An aspartate on an exposed loop, with a leucine before it and a glycine after it, is the most distinctive feature of this site: several binder side chains converge on it from both antibody chains. The target is a TNase-like domain-containing protein from Burkholderiales, and the binder is an antibody Fv. Every gain, loss and tie described here is a computational estimate, as are the structures; none of it has been measured.

Target sequence: MRVIDGDTVAVLSADRKMTRCRLYGIDAPEKGQAYGEVSKKSLSDLAYRKVLDVRLTGTDRYGRAICRLLLDGVDINREQVARGMAWVYRRYSQDRAYFDAEAGARSQRLGLWAGTNPVPPWDFRRQ

Starting antibody, heavy and light chains: VH: EVQLVESGGGLVKPGGSLKLSCAASGFTISDYYMSWVRQTPEKRLEWVAMIEPGNGKTYYPDSVKGRFTISRDNAKNTLYLQMSSLRSEDTAMYYCARSLITFLFTYWGQGTLVTVSS VL: DIQMTQSPASQSASLGESVTITCLASQTINSYLAWYQQKPGKSPQLLIYAASSLRDGVPSRFSGSGSGTKFSFKISSLQAEDFVSYYCQQSFEIPSTFGGGTKLEIK

Folding the sequences together gives this model.
Amino acid sequence: MRVIDGDTVAVLSADRKMTRCRLYGIDAPEKGQAYGEVSKKSLSDLAYRKVLDVRLTGTDRYGRAICRLLLDGVDINREQVARGMAWVYRRYSQDRAYFDAEAGARSQRLGLWAGTNPVPPWDFRRQ
Amino acid sequence: EVQLVESGGGLVKPGGSLKLSCAASGFTISDYYMSWVRQTPEKRLEWVAMIEPGNGKTYYPDSVKGRFTISRDNAKNTLYLQMSSLRSEDTAMYYCARSLITFLFTYWGQGTLVTVSS
Amino acid sequence: DIQMTQSPASQSASLGESVTITCLASQTINSYLAWYQQKPGKSPQLLIYAASSLRDGVPSRFSGSGSGTKFSFKISSLQAEDFVSYYCQQSFEIPSTFGGGTKLEIK
């Protein structure tokens, strides 16, 4: 398994096929954006060298797989948000647990919330 | 299969020391957050130590800070809890647990009993 | 430290009934609340995290709700194996702390 950035992994299945998975419901800081490398490292700390359950939830308009990652039955996508390492991606999610995790990270000034005026990745990409 | 097996518990006098071990199998302990959680005779649960994957940074509540040390031996895939200056209130069943950074304890051992008594 | 006050300490119920257990936090913990089950002679097992998210593989008769300071844990249609102990845990701040537990007994 290989972490590409804070919301994207490449997973090797038992049949040795590599599949890129974008994490459902979240959007991490971009490469070159503040906290981009920190977010990538956070996902690596959660996922690299660990045995994960990968649940395909769909594909995006670009053909990328969208997945929920579980570690020990716990949603890792949510844990990225809870640690202040990703935003909730509102297009996919009315998910209360994800929004509560984001609110908690904001209130504790964790990760990307430690700075002033954090820029959402979707706004950063418009530059 | 994930398994955690604690050992090293026993009877010790106040002020004494004891070192607990937790043998892990089915996973590499240095890749995961690992914790010790204890349960008192009154059945209260209390987190007492955590060690990070990789760098091995450690965390403790004030109740045991300075008296307890969590460590691991990656070659033996074994977690330790070194306890010193033991008090009667340290009497408990001590569990080794695989944890997430957010203190979710997802796999537990069977426990090892520590009794601190005159 | 955040004190977790769990109630009741014990509860009797019959098979097929529903029960609710409550935890109160001494300050807001947002939704950083977990629930554990402990069978006699065994270690605790995580059932619910983030106040309301079921751990994968946990039966749907278990549910959690709440945010802020007041949280509830409900078991619907009680099965024989459910008559054991339950604990809440906050993970909002270090040190993480547990409620005092609830022993569920069959009538």
């Amino acid at each position: 398994m290989r972490v590409i950035d804070g919301d994207t992994v490449a997973v090797l299945s038992a049949d040795r096929k590599m599949t890129r998975c974008r994490l459902y419901g979240i959007d991490a800081p971009e490469k070159g954006q503040a906290y981009g490398e920190v977010s990538k490292k956070s996902l690596s700390d959660l996922a690299y060298r660990k045995v994960l359950d990968v649940r395909l939830t769909g594909t995006d308009r670009y053909g990328r797989a969208i997945c929920r990652l579980l570690l020990d039955g716990v949603d890792i996508n949510r844990e990225q948000v809870a640690r202040g390492m990703a935003w909730v991606y509102r297009r996919y999610s009315q998910d209360r647990a994800y929004f509560d995790a984001e609110a908690g990270a904001r209130s504790q000034r964790l990760g990307l919330w430690a700075g002033t005026n954090p820029v959402p990745p979707w706004d950063f990409r418009r530059q | 299969e994930v398994q955690l097996v604690e050992s090293g518990g026993g009877l010790v006098k106040p002020g004494g020391s004891l070192k607990l071990s937790c043998a892990a199998s089915g996973f590499t302990i240095s890749d995961y957050y690992m914790s010790w959680v204890r349960q008192t005779p009154e059945k209260r649960l209390e987190w007492v130590a955590m060690i990070e994957p990789g760098n091995g940074k450690t965390y403790y509540p004030d109740s045991v800070k300075g008296r307890f040390t969590i460590s691991r031996d990656n070659a033996k895939n074994t977690l330790y809890l070194q306890m010193s200056s033991l008090r009667s209130e340290d009497t408990a069943m001590y569990y080794c647990a695989r944890s997430l950074i957010t203190f979710l304890f997802t796999y537990w051992g069977q426990g090892t009993l520590v009794t601190v008594s005159s | 430290d955040i004190q977790m006050t769990q109630s009741p300490a014990s509860q009797s119920a019959s098979l097929g009934e529903s029960v609710t257990i409550t935890c109160l936090a001494s300050q807001t913990i947002n939704s950083y609340l977990a629930w554990y089950q402990q069978k006699p002679g065994k270690s605790p097992q995580l059932l619910i995290y983030a106040a309301s998210s079921l751990r994968d593989g946990v039966p749907s008769r278990f549910s959690g709700s709440g945010s802020g300071t007041k949280f509830s844990f409900k078991i619907s249609s009680l099965q024989a194996e459910d008559f054991v102990s339950y604990y809440c845990q906050q993970s909002f701040e270090i040190p993480s702390t547990f409620g005092g537990g609830t022993k569920l007994e069959i009538k």

Residues are numbered sequentially along each chain, not by an antibody scheme. The aspartate is target Asp72, in the loop running from Leu71 to Asp75. In the starting model, heavy-chain Arg98 forms a salt bridge with it, heavy-chain Thr106 hydrogen-bonds to it, and heavy-chain Tyr107 rests against it. The side chain of light-chain Arg55 hydrogen-bonds to its backbone. Next door, target Val74 offers a greasy patch to heavy-chain Leu100 and Leu104 and to light-chain Tyr49. At one edge, heavy-chain Asp31 pairs with target Arg49; at another, the light chain faces a helical surface that includes target Arg78, Arg96 and Asp100.

The variant with light-chain Ser31Arg is predicted to leave binding about where it was. This residue sits in CDR-L1, where the serine only grazes target Arg78 and Asp100. The arginine is longer, but it ends up near Arg78, and repulsion between the two positive charges may offset whatever its extra reach offers. The parent sequence stays as it was.

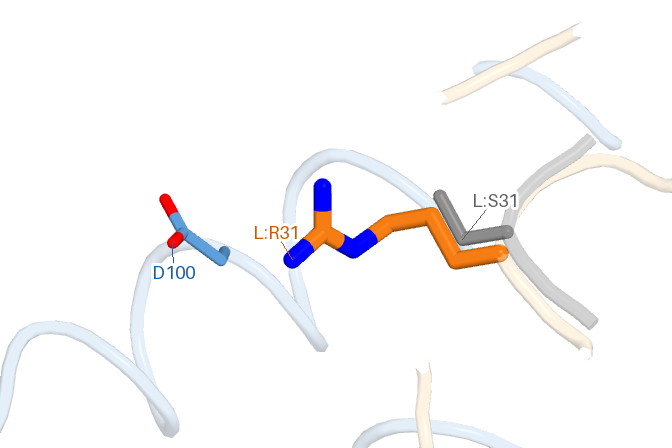
Light-chain Ser31Arg near target Asp100, with the old side chain in gray, the new one in orange and the target in blue; the old binder is laid onto the new pose. Only one of the repeated predictions is pictured each time, with dashes for its possible hydrogen bonds; the text goes by what most predictions agree on, which may be fewer bonds.

Next come heavy-chain Ile101Glu, in CDR-H3, and light-chain Arg55Met, in CDR-L2, made together; the pair is predicted to diminish binding severely. In the parent sequence, Ile101 lies against target Arg83, while Arg55 hydrogen-bonds to the backbone of Asp72 and covers Gly73. The model gives no reliable placement for either new side chain. Methionine cannot supply arginine's polar, charged group, which may be part of the cost, but the two effects cannot be separated. Neither edit is kept.

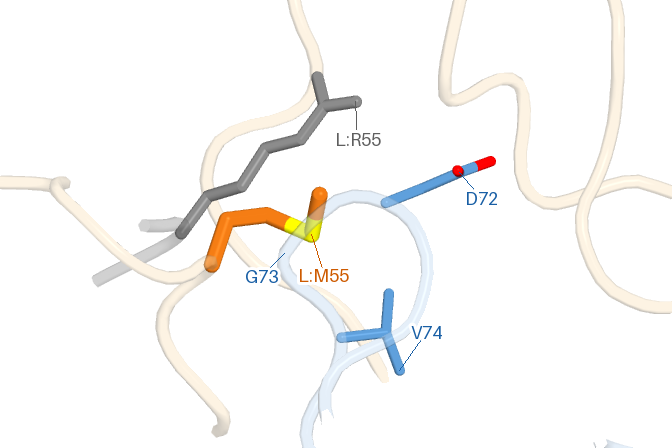
Light-chain Arg55Met beside target Asp72, Gly73 and Val74.

Heavy-chain Ile101Tyr with light-chain Ser31Ala is predicted to have a neutral effect. Tyr101 keeps the contact with target Arg83 and adds one with Leu46, while Ala31 loses even the serine's glancing touches. The larger aromatic surface at 101 seems to bring little net benefit, although a small gain there could be masked by the other edit. The parent sequence carries on without them.

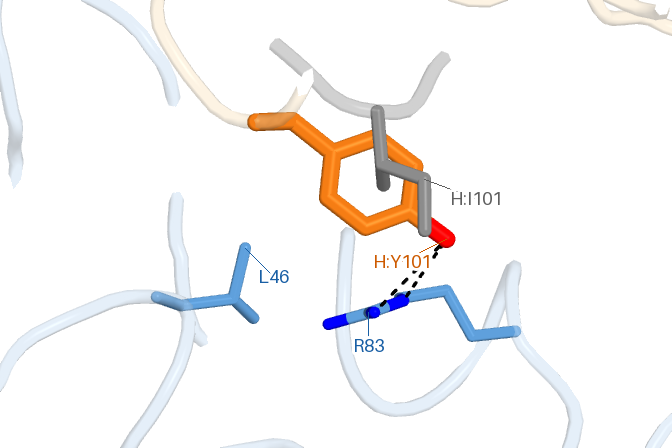
Heavy-chain Ile101Tyr beside target Leu46 and Arg83.

Combining heavy-chain Tyr33Ala, in CDR-H1, with light-chain Arg55Ser is predicted to diminish binding. Position 33 has no lasting target contact before or after. At position 55, the short serine merely brushes Asp72 and Gly73, where the arginine had a hydrogen bond and firm packing. Light-chain Asp56 also loses its contact with target Leu70, and new contacts from heavy-chain Ile101 and Thr102 and light-chain Tyr32 do not make up the difference. Lost size at 55 is a likely contributor, though the pairing prevents a firm assignment. Both edits are dropped.

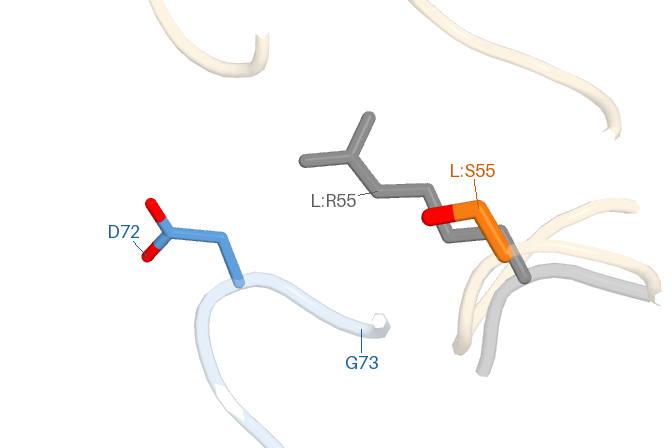
Light-chain Arg55Ser beside target Asp72 and Gly73.

For heavy-chain Arg98Asn and light-chain Phe92Met, which lie in CDR-H3 and CDR-L3, the joint prediction is a large loss of binding. Arg98 holds the salt bridge to target Asp72, and Phe92 packs against Gln108. Asparagine is neutral, so it cannot replace that ionic pairing, a plausible source of trouble. Still, neither new side chain is placed with confidence, and the share owed to Phe92Met is unknown. The parent sequence is unchanged.

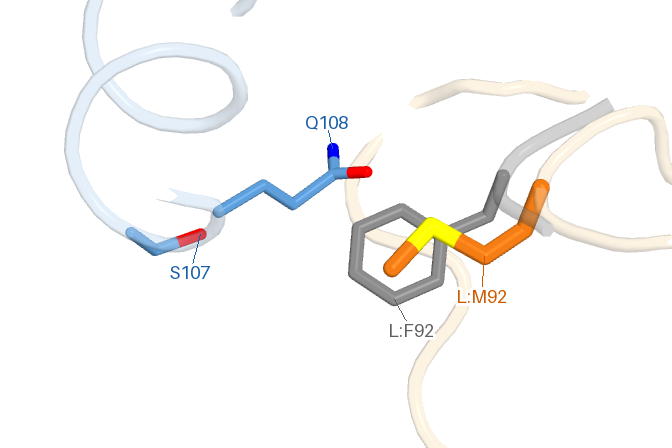
Light-chain Phe92Met beside target Ser107 and Gln108.

Light-chain Ala50Trp and Arg55Tyr, both in CDR-L2, are together predicted to diminish binding drastically. Ala50 is a small residue lying against target Arg78; Arg55 is the residue bonded to the Asp72 backbone. The new interface is not modelled reliably enough to read contacts from it. One inference is that tryptophan is too bulky for the space alanine fills, but the loss of Arg55 could matter as much. Neither edit goes forward.

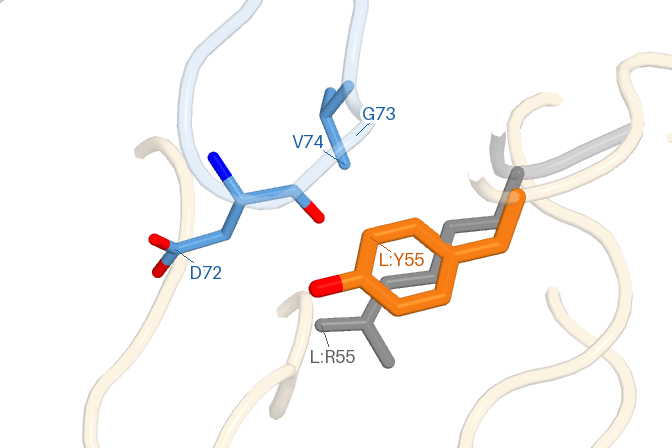
Light-chain Arg55Tyr beside target Asp72, Gly73 and Val74, with the variant laid onto the earlier design's pose.

With light-chain Tyr32Val, in CDR-L1, and Tyr49Val, a framework residue beside CDR-L2, binding is predicted to be diminished. Tyr32 had only loose contacts around target Ala82, Gly104, Ala105 and Gln108, and valine has none that last. Tyr49 had more to lose: it packs on Val74, and its side chain hydrogen-bonds to the backbone of Asp75. Val49 just grazes Arg78, and heavy-chain Leu104 also comes away from Val74. The missing polar group at 49 probably contributes, but the edits are not tested apart. The parent sequence keeps both tyrosines.

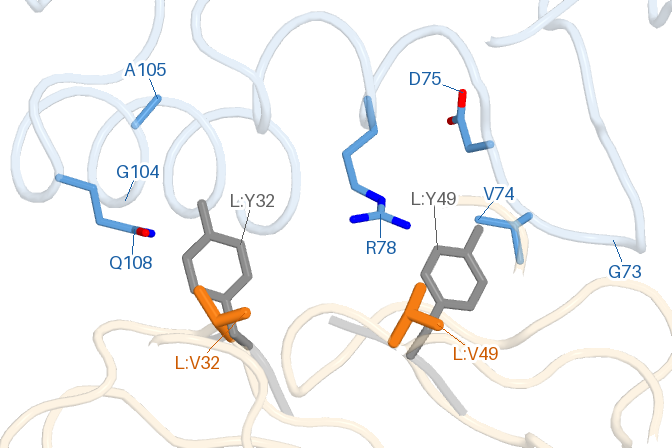
Light-chain Tyr49Val and Tyr32Val beside target Gly73, Val74, Asp75, Arg78, Gly104, Ala105 and Gln108.

Heavy-chain Tyr32Phe, a single edit in CDR-H1, is predicted to make no real difference. Phenylalanine keeps the packing on target Lys50 but lacks the hydroxyl, so the hydrogen bond to the backbone of Val51 disappears. The retained aromatic ring may account for much of this residue's value, and small new contacts from heavy-chain Leu100 to Ile76 and from Ile101 to Glu79 may help balance the loss. The tyrosine stays.

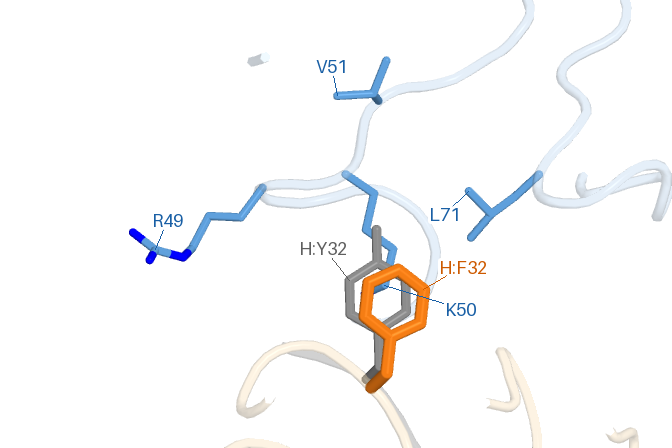
Heavy-chain Tyr32Phe beside target Arg49, Lys50, Val51 and Leu71.

The variant joining heavy-chain Ile101Ala to light-chain Tyr32Asp is predicted to bind about as well as the parent sequence. Ala101 no longer reaches target Arg83, and Asp32 makes only light contact with Arg78 and Gln108. The isoleucine's packing therefore looks dispensable here, unless the aspartate quietly compensates through its charge near Arg78. Neither edit is adopted.

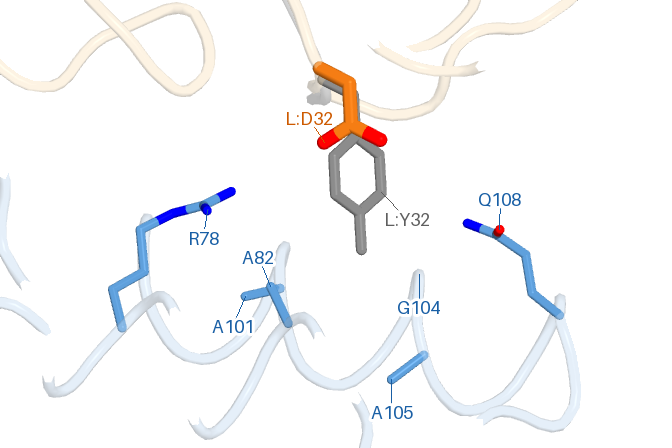
Light-chain Tyr32Asp beside target Arg78, Ala82, Ala101, Gly104, Ala105 and Gln108.

Heavy-chain Tyr33Arg and light-chain Ser31His, taken together, are predicted to boost binding. The direct contacts explain little: Arg33 has no steady partner on the target, and His31 only skims Arg78, Ala82 and Gly104. Heavy-chain Ile101, itself unedited, now packs on Asp45 and Leu46. Which edit matters, and why, remains open. Both are carried forward in the new parent sequence.

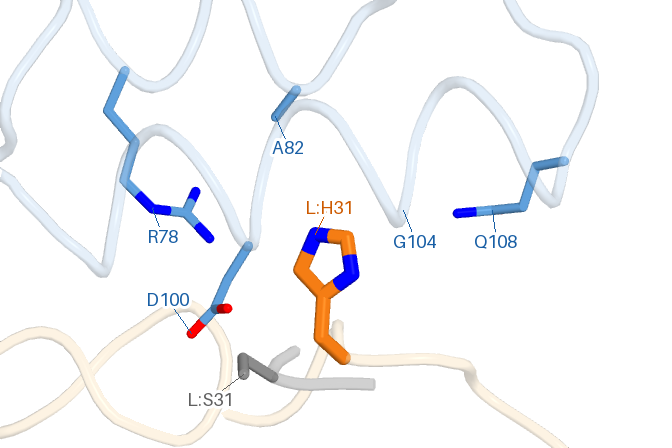
Light-chain Ser31His beside target Arg78, Ala82, Asp100, Gly104 and Gln108.

Two neighboring CDR-H3 edits, heavy-chain Leu100Pro and Ile101Leu, are predicted to boost binding as a pair. Leu100 packs on target Leu71 and Val74; Pro100 stays on Leu71 and touches Asp72. Residue 101 shifts from Asp45 and Leu46 to Glu79. Both replacements remain nonpolar, which may suit this partly greasy surface, but the contacts do not show why the pair outperforms its predecessor. Both edits join the parent sequence.

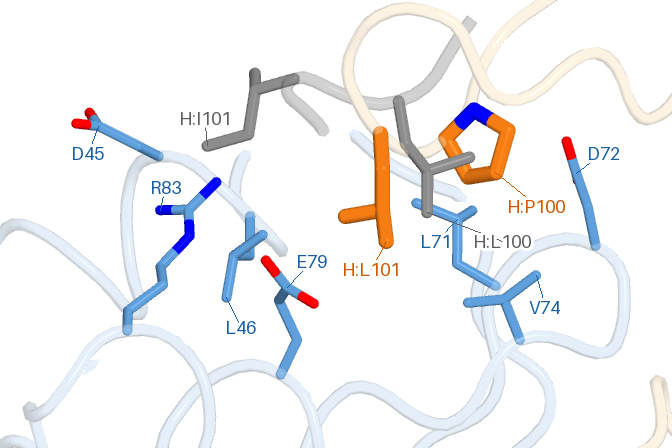
Heavy-chain Leu100Pro and Ile101Leu beside target Asp45, Leu46, Leu71, Asp72, Val74, Glu79 and Arg83.

Light-chain Tyr49Asn and Ser53Asn, the latter in CDR-L2, are jointly predicted to diminish binding. Asn49 has only faint contact with target Val74, Arg78 and Glu79, giving up the tyrosine's packing and its hydrogen bond to the Asp75 backbone. At 53, a hydrogen bond to Arg78 gives way to packing on the same residue. The loss of the large aromatic side chain at 49 is a reasonable suspect, though Ser53Asn may share the blame. The parent sequence retains Tyr49 and Ser53.

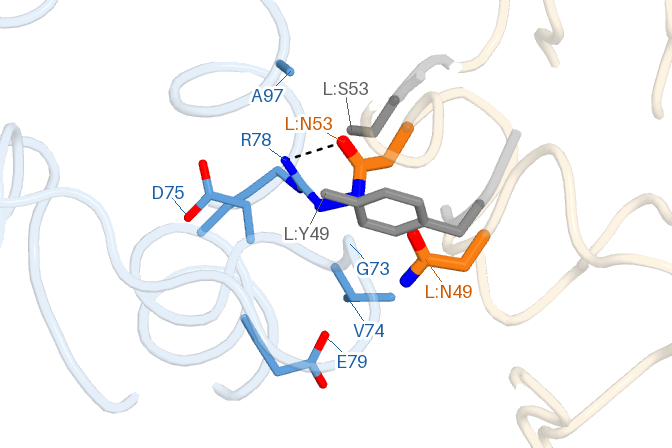
Light-chain Tyr49Asn and Ser53Asn beside target Gly73, Val74, Asp75, Arg78, Glu79 and Ala97.

Light-chain Ser52Arg, alone in CDR-L2, is predicted to boost binding. The serine hardly meets target Asp100; the arginine forms a salt bridge with it and packs along Arg96 and Ala97. It does sit close to the like-charged Arg96, and hydrogen bonds from light-chain Asn30 to Gln108 and from Ser53 to Arg78 are lost. The opposite-charge pairing with Asp100 plausibly outweighs those costs. Arg52 enters the parent sequence.

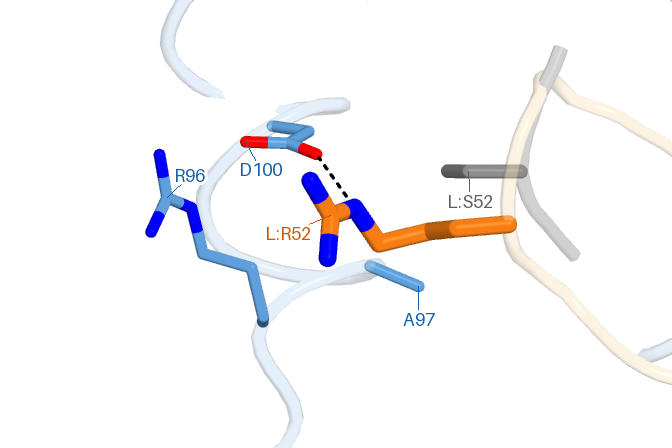
Light-chain Ser52Arg beside target Arg96, Ala97 and Asp100.

Light-chain Tyr32Glu is predicted to leave binding essentially level. The tyrosine touches target Ala82, Gln108 and Leu110 only lightly, and the glutamate lightly meets Arg78 instead. Its negative charge is compatible with that arginine, but such a weak contact may offer little advantage. The tyrosine remains.

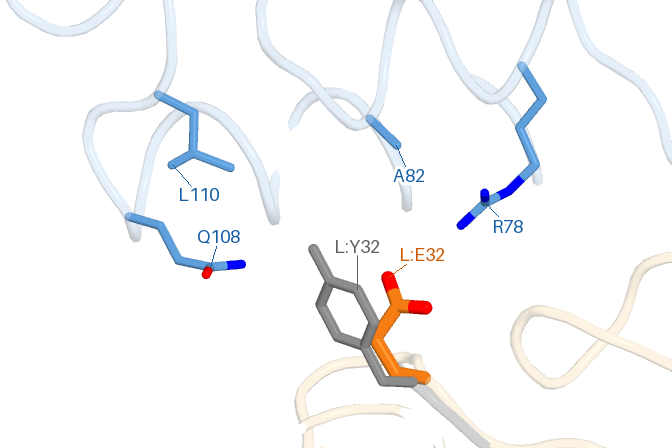
Light-chain Tyr32Glu beside target Arg78, Ala82, Gln108 and Leu110.

Heavy-chain Leu104Ile, in CDR-H3, is likewise predicted to have no appreciable effect. The leucine packs on target Val74, whereas the isoleucine only grazes it. Light-chain Asn30 regains a hydrogen bond to Gln108, which may offset the weaker packing. The parent sequence keeps Leu104.

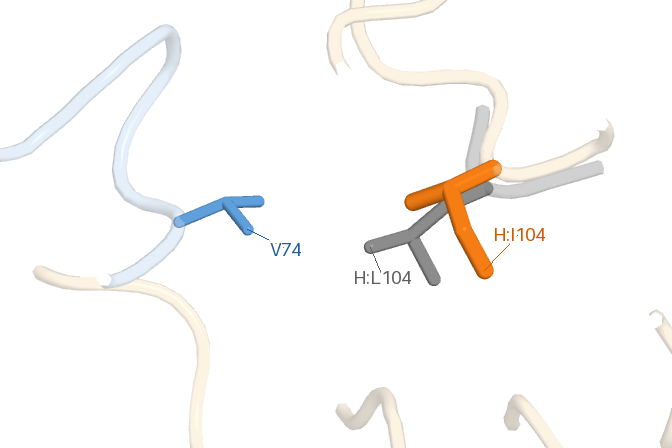
Heavy-chain Leu104Ile beside target Val74.

Light-chain Ala50Ile, tested alone, is predicted to diminish binding. Isoleucine still packs on target Arg78, so the direct contact survives. Around it, however, His31 loses Asp100 and Arg52 loses its packing on Arg96, despite new contacts from Asn30, His31 and Tyr32. The extra bulk may disturb these neighbors. Alanine stays at 50.

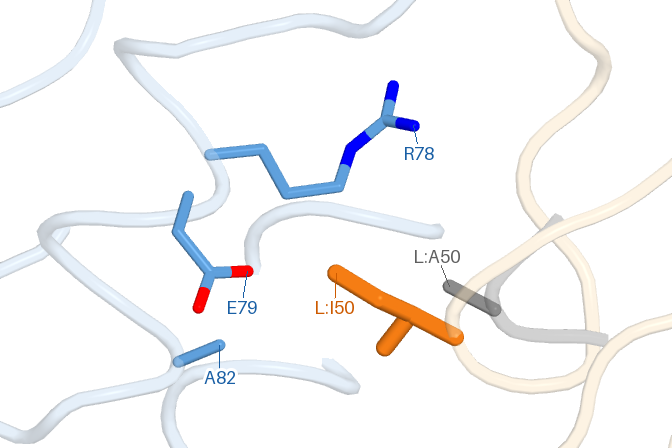
Light-chain Ala50Ile beside target Arg78, Glu79 and Ala82.

The best design overall is therefore the parent sequence as it stands after Ser52Arg. It carries heavy-chain Tyr33Arg, Leu100Pro and Ile101Leu, and light-chain Ser31His and Ser52Arg. It is predicted to bind far better than the starting antibody.

Final antibody, heavy and light chains: VH: EVQLVESGGGLVKPGGSLKLSCAASGFTISDYRMSWVRQTPEKRLEWVAMIEPGNGKTYYPDSVKGRFTISRDNAKNTLYLQMSSLRSEDTAMYYCARSPLTFLFTYWGQGTLVTVSS VL: DIQMTQSPASQSASLGESVTITCLASQTINHYLAWYQQKPGKSPQLLIYAARSLRDGVPSRFSGSGSGTKFSFKISSLQAEDFVSYYCQQSFEIPSTFGGGTKLEIK

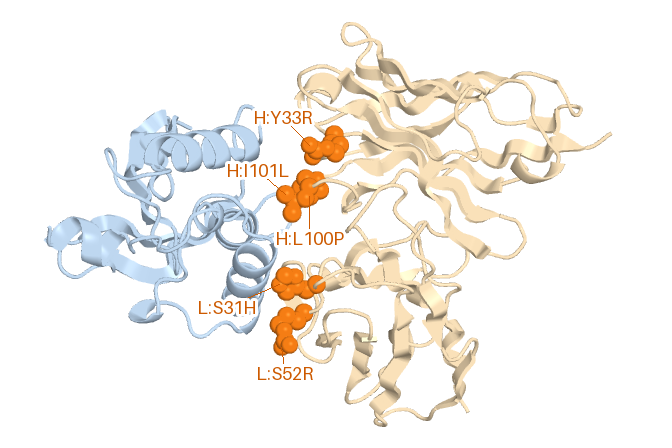
The whole final complex, with the target in pale blue, the binder in pale orange and the side chains that differ from the start shown as orange spheres.

What the predictions favor is a binder that grips the Asp72 loop from both chains. Heavy-chain position 98 appears to want a positive charge facing Asp72, though its only replacement was tested alongside another edit. Light-chain position 55 looks best as arginine: methionine, serine and tyrosine all accompany predicted losses, each time with a second edit present. Light-chain position 49 favors tyrosine, which can both cover Val74 and hydrogen-bond to the Asp75 backbone; valine and asparagine do neither well, again in paired tests.

The clearest single lesson is at light-chain position 52, where a long, positive side chain reaches Asp100 and is predicted to strengthen binding. Close by, position 50 should stay small, since isoleucine alone is predicted to weaken binding and tryptophan appears in a much poorer pair.

Other positions are more forgiving. Heavy-chain position 32 accepts tyrosine or phenylalanine, and 104 accepts leucine or isoleucine. At light-chain position 32, aspartate and glutamate bring no predicted gain. Heavy-chain position 101 tolerates several uncharged side chains, with leucine favored beside Pro100, while glutamate is best avoided on present, paired evidence. Light-chain His31 and heavy-chain Arg33 are worth keeping together, since their separate contributions are unknown.